# Reshaping a minibinder against glutaredoxin

Glutaredoxin is a small redox protein that takes part in thiol-disulfide exchange. The site addressed here surrounds its Cys-Gly-Tyr-Cys motif, and the binder is a helical miniprotein of 65 residues.

Target sequence: MDYTPEAGSITMFSTSWCGYCRRLKSQLDAQGIGYTEINIEEVEGTAELVASLNGGNQTVPTVIFPDGTSATNPSAAEVRSRVAA

Starting binder: GPPPYSIEELLSRPSGDLSPREARRMYEEHTRDIAEFAAAGDRRRLAIVRQQFEIFLDRLRAALQ

Folding the sequences together gives this model.
Amino acid sequence: MDYTPEAGSITMFSTSWCGYCRRLKSQLDAQGIGYTEINIEEVEGTAELVASLNGGNQTVPTVIFPDGTSATNPSAAEVRSRVAA
Amino acid sequence: GPPPYSIEELLSRPSGDLSPREARRMYEEHTRDIAEFAAAGDRRRLAIVRQQFEIFLDRLRAALQ
């Protein structure tokens, strides 16, 4: 399964109880940055994918950018910078 | 070496883009979730939230440097 987002947006892996995820979503909403949220507890295989990106840990939020690269728990500023690149 | 900063010291200062109010809210949310998941025996969620709490604390400590 390919989770690479369309240009100008990101894919965010999350859980419903993740504080950093909630904060990042709020900041992205305020900046008008689009995202597709994938809950790793609801979508089969995604917890394992996130672990593969994070050295074995299911760390959220984990973000995939349009160029296929990822970031673990990025700031909103990092997301803004990398989505615009 | 010197003793580690207390939680109150860590939470009283701005940390990157986190205000003291936001930092305290996040501290309280993480500690509540840790207690709830531990009490429920939910090992997977506990492992995830403990990892996030360590990242949170590391970021607070780094901001004091």
């Amino acid at each position: 399964m390919d989770y690479t987002p369309e240009a100008g947006s990101i894919t965010m892996f999350s859980t419903s109880w993740c504080g950093y995820c909630r904060r990042l979503k709020s900041q992205l909403d305020a900046q008008g940055i689009g995202y597709t949220e994938i809950n790793i507890e609801e979508v089969e295989g995604t917890a394992e994918l996130v672990a593969s990106l994070n050295g074995g840990n299911q760390t959220v939020p984990t973000v995939i950018f349009p160029d296929g690269t990822s970031a673990t728990n990025p700031s909103a500023a990092e997301v803004r910078s990398r989505v615009a690149a | 070496g010197p003793p580690p900063y207390s939680i109150e010291e860590l939470l009283s200062r701005p940390s990157g883009d986190l205000s003291p109010r936001e930092a305290r809210r996040m501290y309280e949310e993480h500690t509540r979730d840790i207690a709830e998941f531990a009490a429920a025996g939910d090992r997977r969620r506990l492992a995830i939230v403990r990892q996030q709490f360590e990242i949170f604390l590391d970021r607070l400590r780094a901001a004091l440097q």

The target presents two aromatic side chains, Trp17 and Tyr20, along with charged Arg22, Arg23 and Glu41 and loops around Val60 and Asn73. The binder meets them with a loop and its second and third helices. Each mutant is compared with the parent sequence, the best design up to that point. All structures and binding outcomes here are computer predictions, not measurements.

## Phe37Trp

Phe37, in the binder's second helix, rests against target Trp17. With tryptophan in its place, predicted affinity decreases, and the parent sequence stays. The mutant cannot be placed reliably on the target, so a poor fit for the larger ring is only a guess.

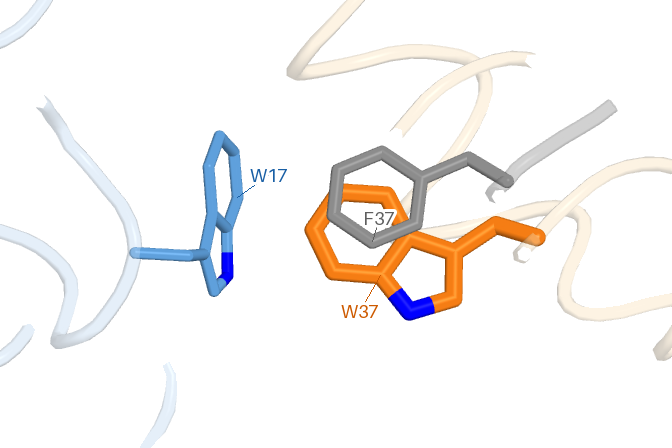
Phe37Trp beside target Trp17, with the old side chain in gray, the new one in orange and the target in blue. In every panel, a dashed line is a polar contact in that particular model; the text counts only contacts that most of the models share.

## Leu18Phe/Val49Ala/Arg59Lys

Binder Leu18 lies against target Arg23 and binder Val49 against target Trp17, while binder Arg59 touches target Asn73 and hydrogen bonds to its backbone. Replacing all three leaves predicted affinity about the same, and none of the substitutions is kept.

Phe18 reaches target Tyr20 as well as Arg23, Ala49 still meets Trp17, and Lys59 retains only the backbone bond. Binder Ile55 gains contact with Asn73, but binder Asp17 loses its salt bridge to Arg23 and its hydrogen bond to target Gln27. Gains and losses may cancel.

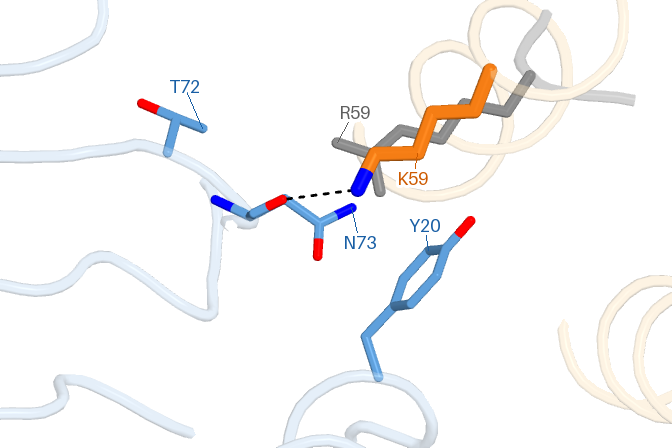
Arg59Lys with target Tyr20, Thr72 and Asn73.

## Asp33Asn

Asp33, in the binder's second helix, only grazes target Trp17. Its neutral counterpart, asparagine, is roughly equal by the score and is not adopted. The new amide donates a hydrogen bond to the Trp17 backbone, something a charged carboxylate cannot do, yet that bond alone appears to be worth little.

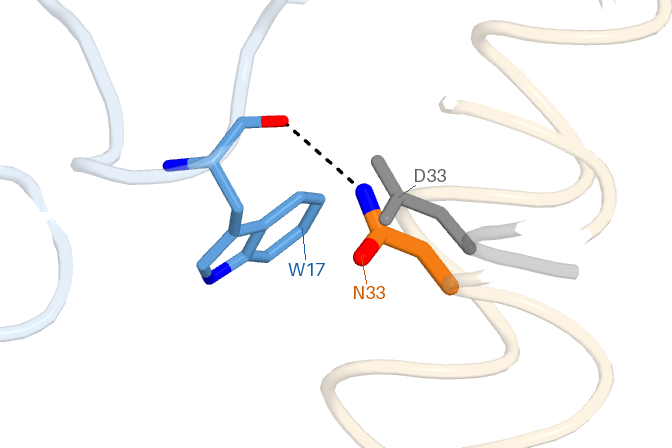
Asp33Asn next to target Trp17.

## Arg59Trp

Tryptophan replaces Arg59, which reaches from the binder's third helix to the backbone of target Asn73. The modelled interaction gets weaker, so arginine remains. No dependable structure emerges for this complex. Since lysine is tolerated in the earlier triple mutant, this loop of the target may prefer a flexible, positively charged donor to a rigid ring.

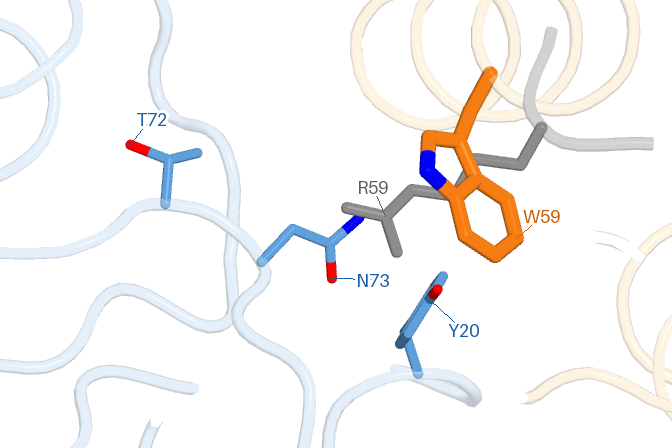
Arg59Trp with target Tyr20, Thr72 and Asn73.

## Gln52Asn

Gln52, in the binder's third helix, hydrogen bonds to the backbone of target Val60. Asparagine offers the same amide on a chain one carbon shorter. Predicted affinity increases, and this mutant becomes the parent sequence.

Asn52 keeps the Val60 bond and also settles against target Tyr20. Binder His30 now contacts that ring too, and binder Arg59 adds a hydrogen bond to the side chain of target Asn73. The shorter residue plausibly lets the surrounding surfaces fit more closely.

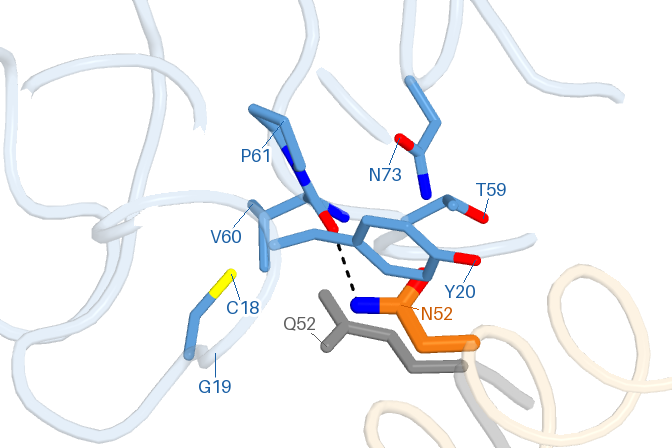
Gln52Asn among target residues including Tyr20, Val60 and Asn73.

## Asn52Trp

The binder's new Asn52, in contact with target Tyr20 and Val60, changes to tryptophan. This mutant is inferior by the score and is set aside.

Trp52 spreads over target Trp17, Cys18, Gly19, Tyr20 and Val60 and preserves the backbone bond. Other contacts appear nearby, but binder Asp17, His30 and Arg45 lose their hold on target Gln27, Tyr20 and Trp17, respectively. The bulky ring may gain its own contacts by displacing better ones.

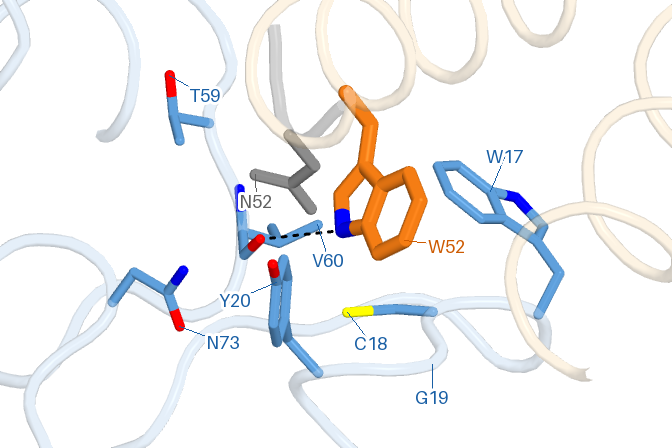
Asn52Trp with target residues including Trp17, Cys18, Gly19, Tyr20 and Val60.

## Phe37Ser

Binder Phe37, the neighbor of target Trp17, becomes a small, polar serine. The mutant is expected to be a much weaker binder, and phenylalanine stays. Its position on the target is uncertain, but serine probably offers too little nonpolar surface to cover the indole. Together with the tryptophan result, this suggests a space suited to a phenyl ring.

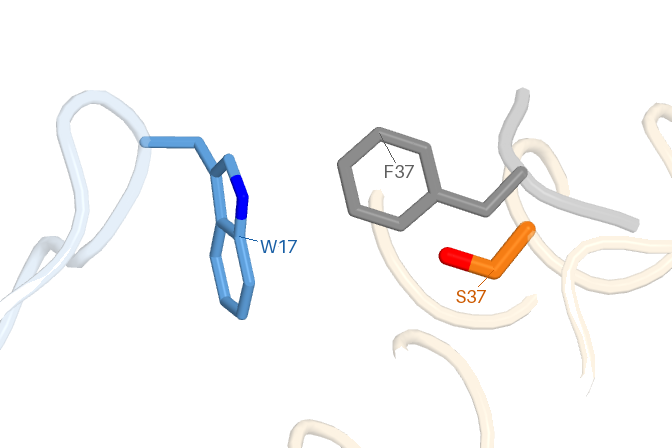
Phe37Ser beside target Trp17.

## Asp33Gln

Glutamine takes the place of binder Asp33, which has only marginal contact with target Trp17. The modelled interaction gets stronger, and Gln33 joins Asn52 in the parent sequence.

Gln33 hydrogen bonds to the Trp17 backbone. Asparagine does so too without benefit, so the longer chain may reach with better geometry. The two are tested with different residues at binder position 52, however, which could also matter.

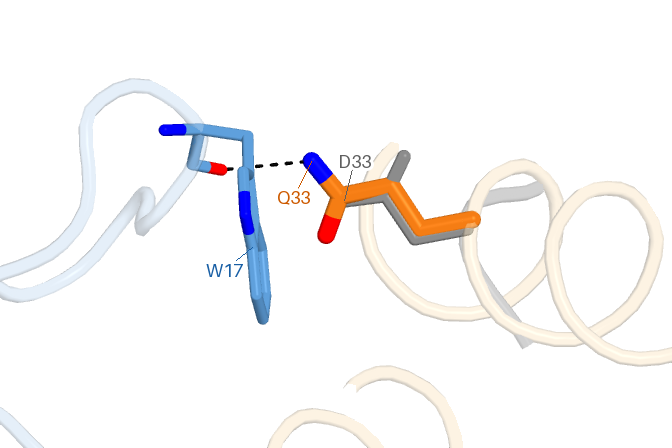
Asp33Gln next to target Trp17.

## Asn52Gln

With Gln33 in place, binder Asn52, which touches target Tyr20 and bonds to Val60, reverts to glutamine. Predicted affinity decreases, and the parent sequence keeps asparagine.

The Val60 bond survives, and binder Arg44 gains one to the backbone of target Ile40, but position 52 no longer lies against Tyr20. This mirrors the forward substitution and points to the tyrosine contact as the useful difference.

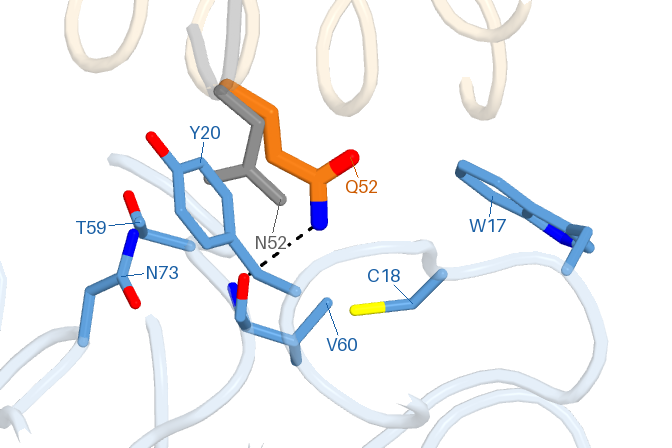
Asn52Gln among target residues including Tyr20, Val60 and Asn73.

## Phe56Ile

Phe56, in the binder's third helix, leans on target Tyr20. Isoleucine, a branched aliphatic residue, proves far inferior by the score and is not kept.

Ile56 still touches Tyr20, while binder Met26 gains contact with target Gly19 and binder Asp17 loses its bond to target Gln27. These shifts hardly explain so large a drop. A flat aromatic ring may simply match the tyrosine much better.

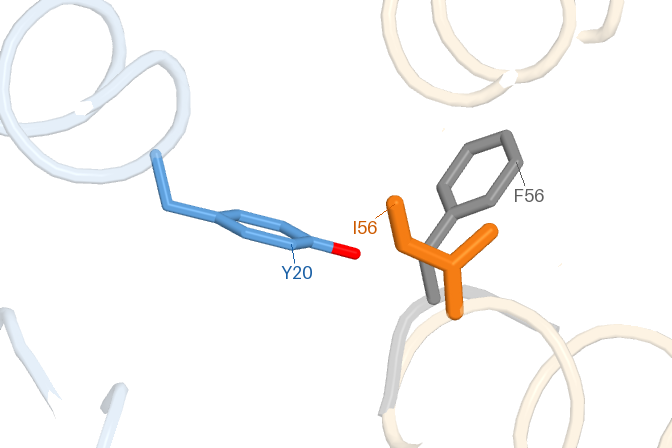
Phe56Ile against target Tyr20.

## Phe37Tyr/Asn52Lys/Ile55Trp

Three binder positions change together. Phe37 contacts target Trp17, Asn52 engages target Tyr20 and Val60, and Ile55 just brushes target Tyr20, Thr59 and Asn73. The modelled interaction gets much weaker, and the parent sequence stands.

There is no trustworthy arrangement to inspect, and no single substitution can be blamed. All three add bulk, and lysine brings a charge into a close-fitting region, so crowding is one possibility.

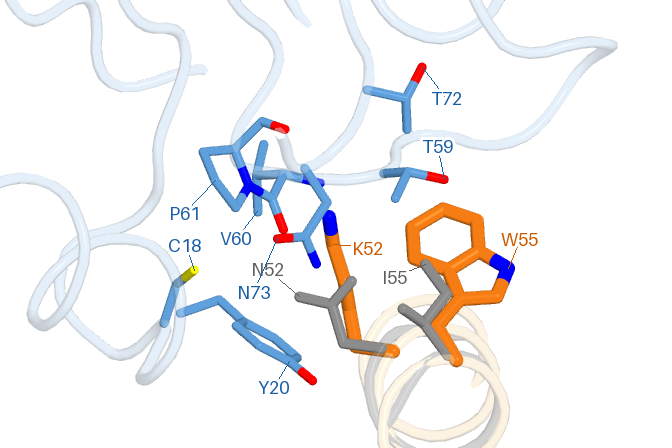
Asn52Lys and Ile55Trp laid onto the parent sequence's pose, near target residues including Tyr20, Thr59, Val60 and Asn73.

## Arg45Ala

Arg45, in the binder's third helix, lies along target Trp17 and forms a salt bridge with target Glu41. With alanine here, predicted affinity decreases sharply, so arginine is retained.

Ala45 still touches Trp17, but the salt bridge is gone, and binder Asp42 now sits close to Glu41. The arginine probably both attracts the glutamate and offsets repulsion between the two acids.

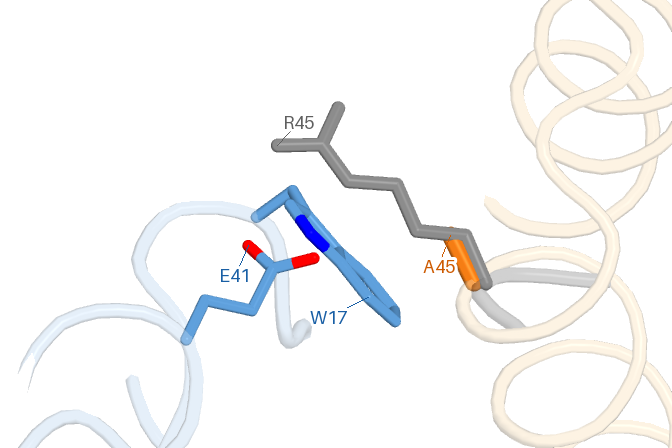
Arg45Ala with target Trp17 and Glu41.

## Leu18Met

In the binder's loop, Leu18 rests on target Arg23. The methionine mutant is superior by the score, and Met18 is carried forward.

Methionine maintains the Arg23 contact, and binder Met26 now also meets target Gly19. An unbranched, flexible chain may follow the arginine's hydrocarbon stem more easily and let the adjoining helix settle, although the visible change is small.

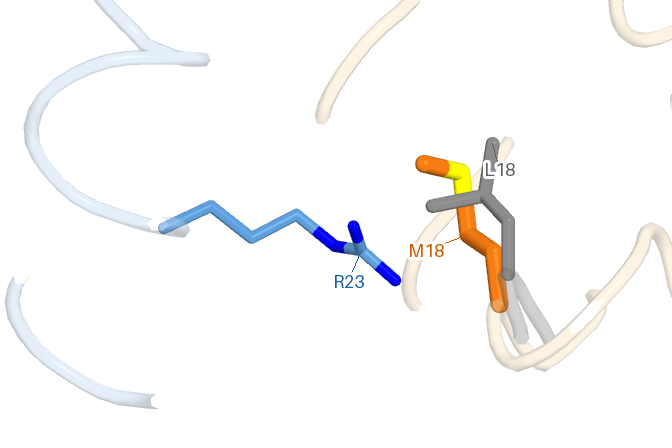
Leu18Met beside target Arg23.

## Val49Ala

Val49, in the binder's third helix, makes only glancing contact with target Trp17 in the current parent sequence. Changed to alanine, the design is expected to be a much weaker binder, and valine stays.

Ala49 also skims Trp17, but binder Asn52 loses contact with target Tyr20, so valine may support the interface indirectly. The same substitution carries no net cost in the earlier triple mutant, where the accompanying substitutions or the different parent sequence could mask it.

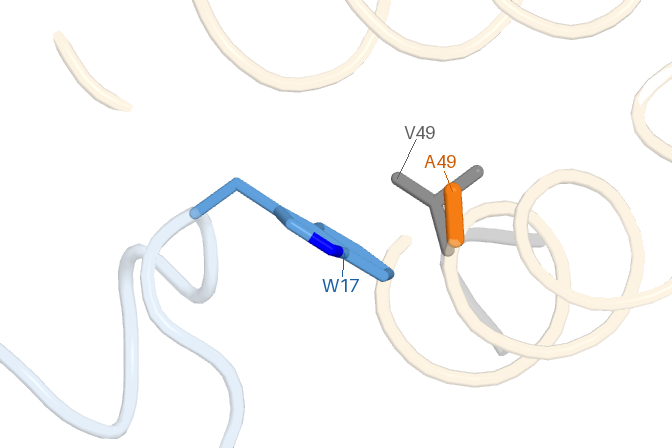
Val49Ala near target Trp17.

## Met26Leu

Met26, in the binder's second helix, covers target Gly19 and Tyr20. When it becomes leucine, the modelled interaction gets far weaker, and the parent sequence is unchanged.

Leu26 holds on to Gly19 but not Tyr20, and binder Asn52 also comes away from that ring. A new hydrogen bond from binder Gln51 to target Thr59 apparently cannot make up for leaving the tyrosine less covered.

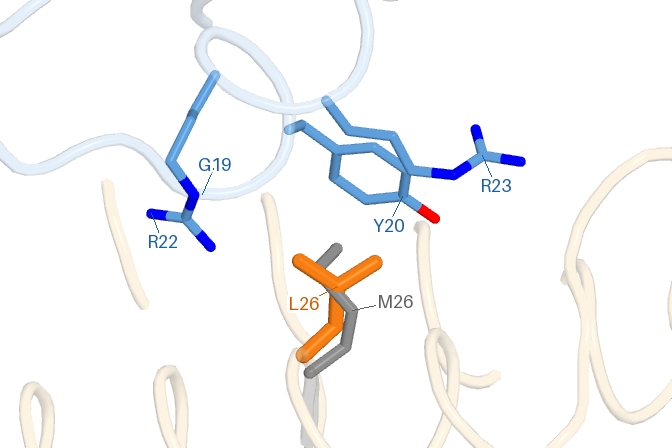
Met26Leu with target Gly19, Tyr20, Arg22 and Arg23.

## Met26Leu/His30Asn/Asn52Gln

These three binder positions surround target Tyr20. Met26 contacts it and target Gly19, His30 now only brushes it, and Asn52 lies against it while bonding to target Val60 and Asn73. Predicted affinity increases, and all three substitutions enter the parent sequence.

Asn30 both touches Tyr20 and hydrogen bonds to it. Leu26 covers Gly19 and Tyr20, and Gln52 reaches the ring while keeping the Val60 bond. Binder Arg59 trades its bond to the Asn73 side chain for one to the backbone of target Thr72.

Met26Leu and Asn52Gln each lose Tyr20 contact and lower predicted affinity when made alone, yet here both residues reach the ring. The smaller Asn30 may allow this arrangement, but His30Asn is not tested separately, so the credit belongs to the combination.

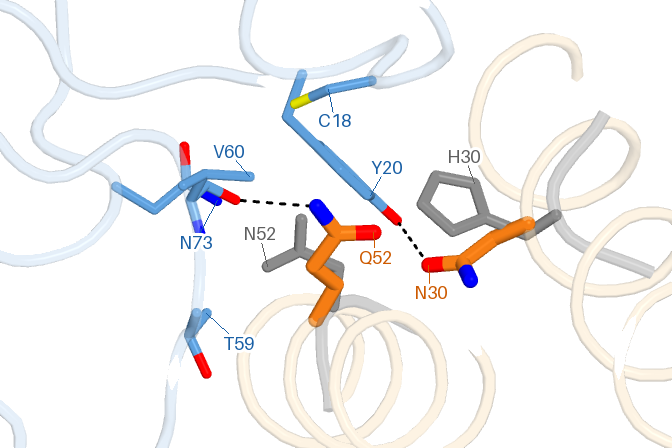
Asn52Gln and His30Asn with target residues including Tyr20, Val60 and Asn73.

## Arg45Leu

Leucine replaces binder Arg45, the partner of target Trp17 and Glu41. By the score, the result is far inferior, and arginine stays.

Leu45 touches Trp17 but cannot pair with Glu41. Amid several other shifts, binder Phe37 and Ile48 both lose contact with Trp17. Alanine and leucine each keep a nonpolar contact and each fare badly, which suggests that arginine's charge and reach are what count.

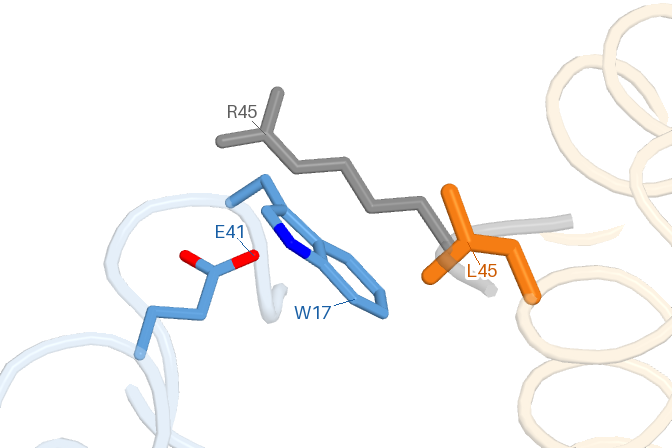
Arg45Leu with target Trp17 and Glu41.

## Arg44Lys

Arg44, in the binder's third helix, hydrogen bonds to target Gln58. Lysine leaves the modelled interaction essentially unchanged and is not adopted. Lys44 rests against Gln58 without the bond, which may be worth little because water can satisfy the same polar groups.

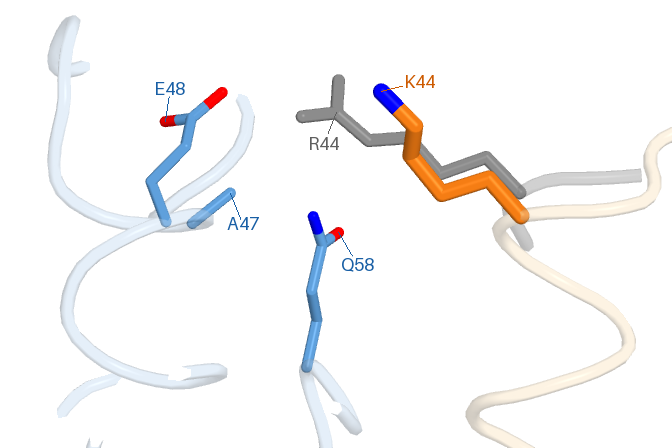
Arg44Lys with target Ala47, Glu48 and Gln58.

## Glu22Lys

Glu22, in the binder's second helix, forms a salt bridge with target Arg23. With lysine there, predicted affinity decreases steeply, and glutamate is kept. Lys22 puts a positive charge close to Arg23, most likely turning an attraction into a repulsion.

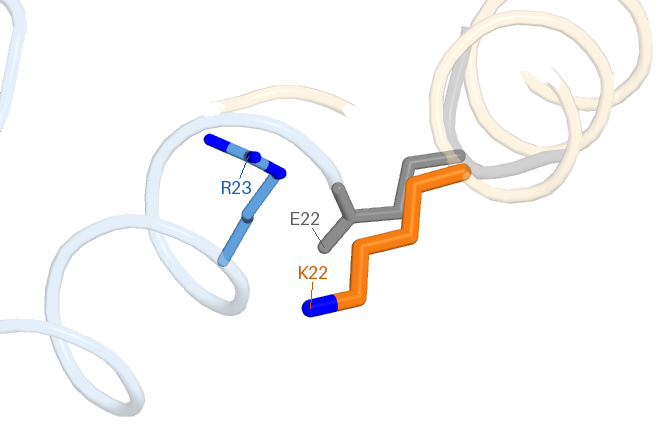
Glu22Lys beside target Arg23.

## The final design

The best design carries Leu18Met/Met26Leu/His30Asn/Asp33Gln, with position 52 back at its original glutamine. It is expected to be a much stronger binder than the starting design, and its interface is predicted with confidence.

Final sequence: GPPPYSIEELLSRPSGDMSPREARRLYEENTRQIAEFAAAGDRRRLAIVRQQFEIFLDRLRAALQ

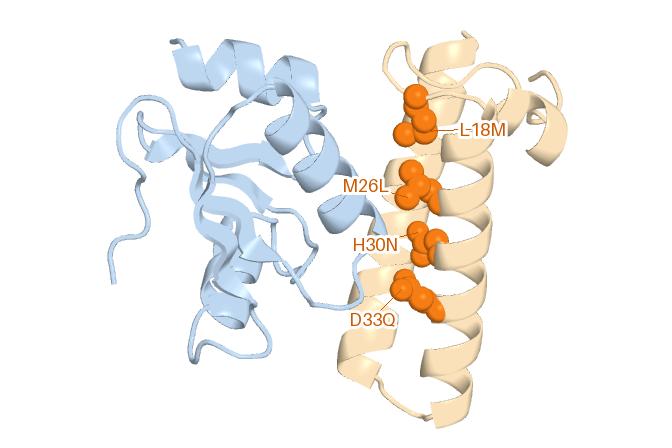
The final complex, with the target in pale blue, the binder in pale orange and the side chains that differ from the start as orange spheres.

## What glutaredoxin wants from a binder

The predictions favor a close fit around target Tyr20, with an aromatic ring at binder position 56, a nonpolar chain at 26 and amides at 30 and 52, the latter also bonding to the backbone of target Val60. Positions 26, 30 and 52 are best chosen together: asparagine is preferred at 52 alongside Met26 and His30, while glutamine works with Leu26 and Asn30. Around target Trp17, they favor binder Phe37 and Val49, with Gln33 reaching the backbone.

Complementary charges flank these aromatic residues. Binder Arg45 pairs with target Glu41, and binder Glu22 pairs with target Arg23, against which the flexible Met18 also lies. A long hydrogen bond donor at binder position 59 suits the backbone at target Asn73, and binder position 44 accepts arginine or lysine.

The predictions argue against removing the charge at binder position 45, reversing it at 22, placing tryptophan at 37, 52 or 59, and giving up the phenyl rings at 37 and 56. Extra contacts alone are a poor guide, and a substitution is best judged by how it fits with its neighbors around the target's Trp17 and Tyr20.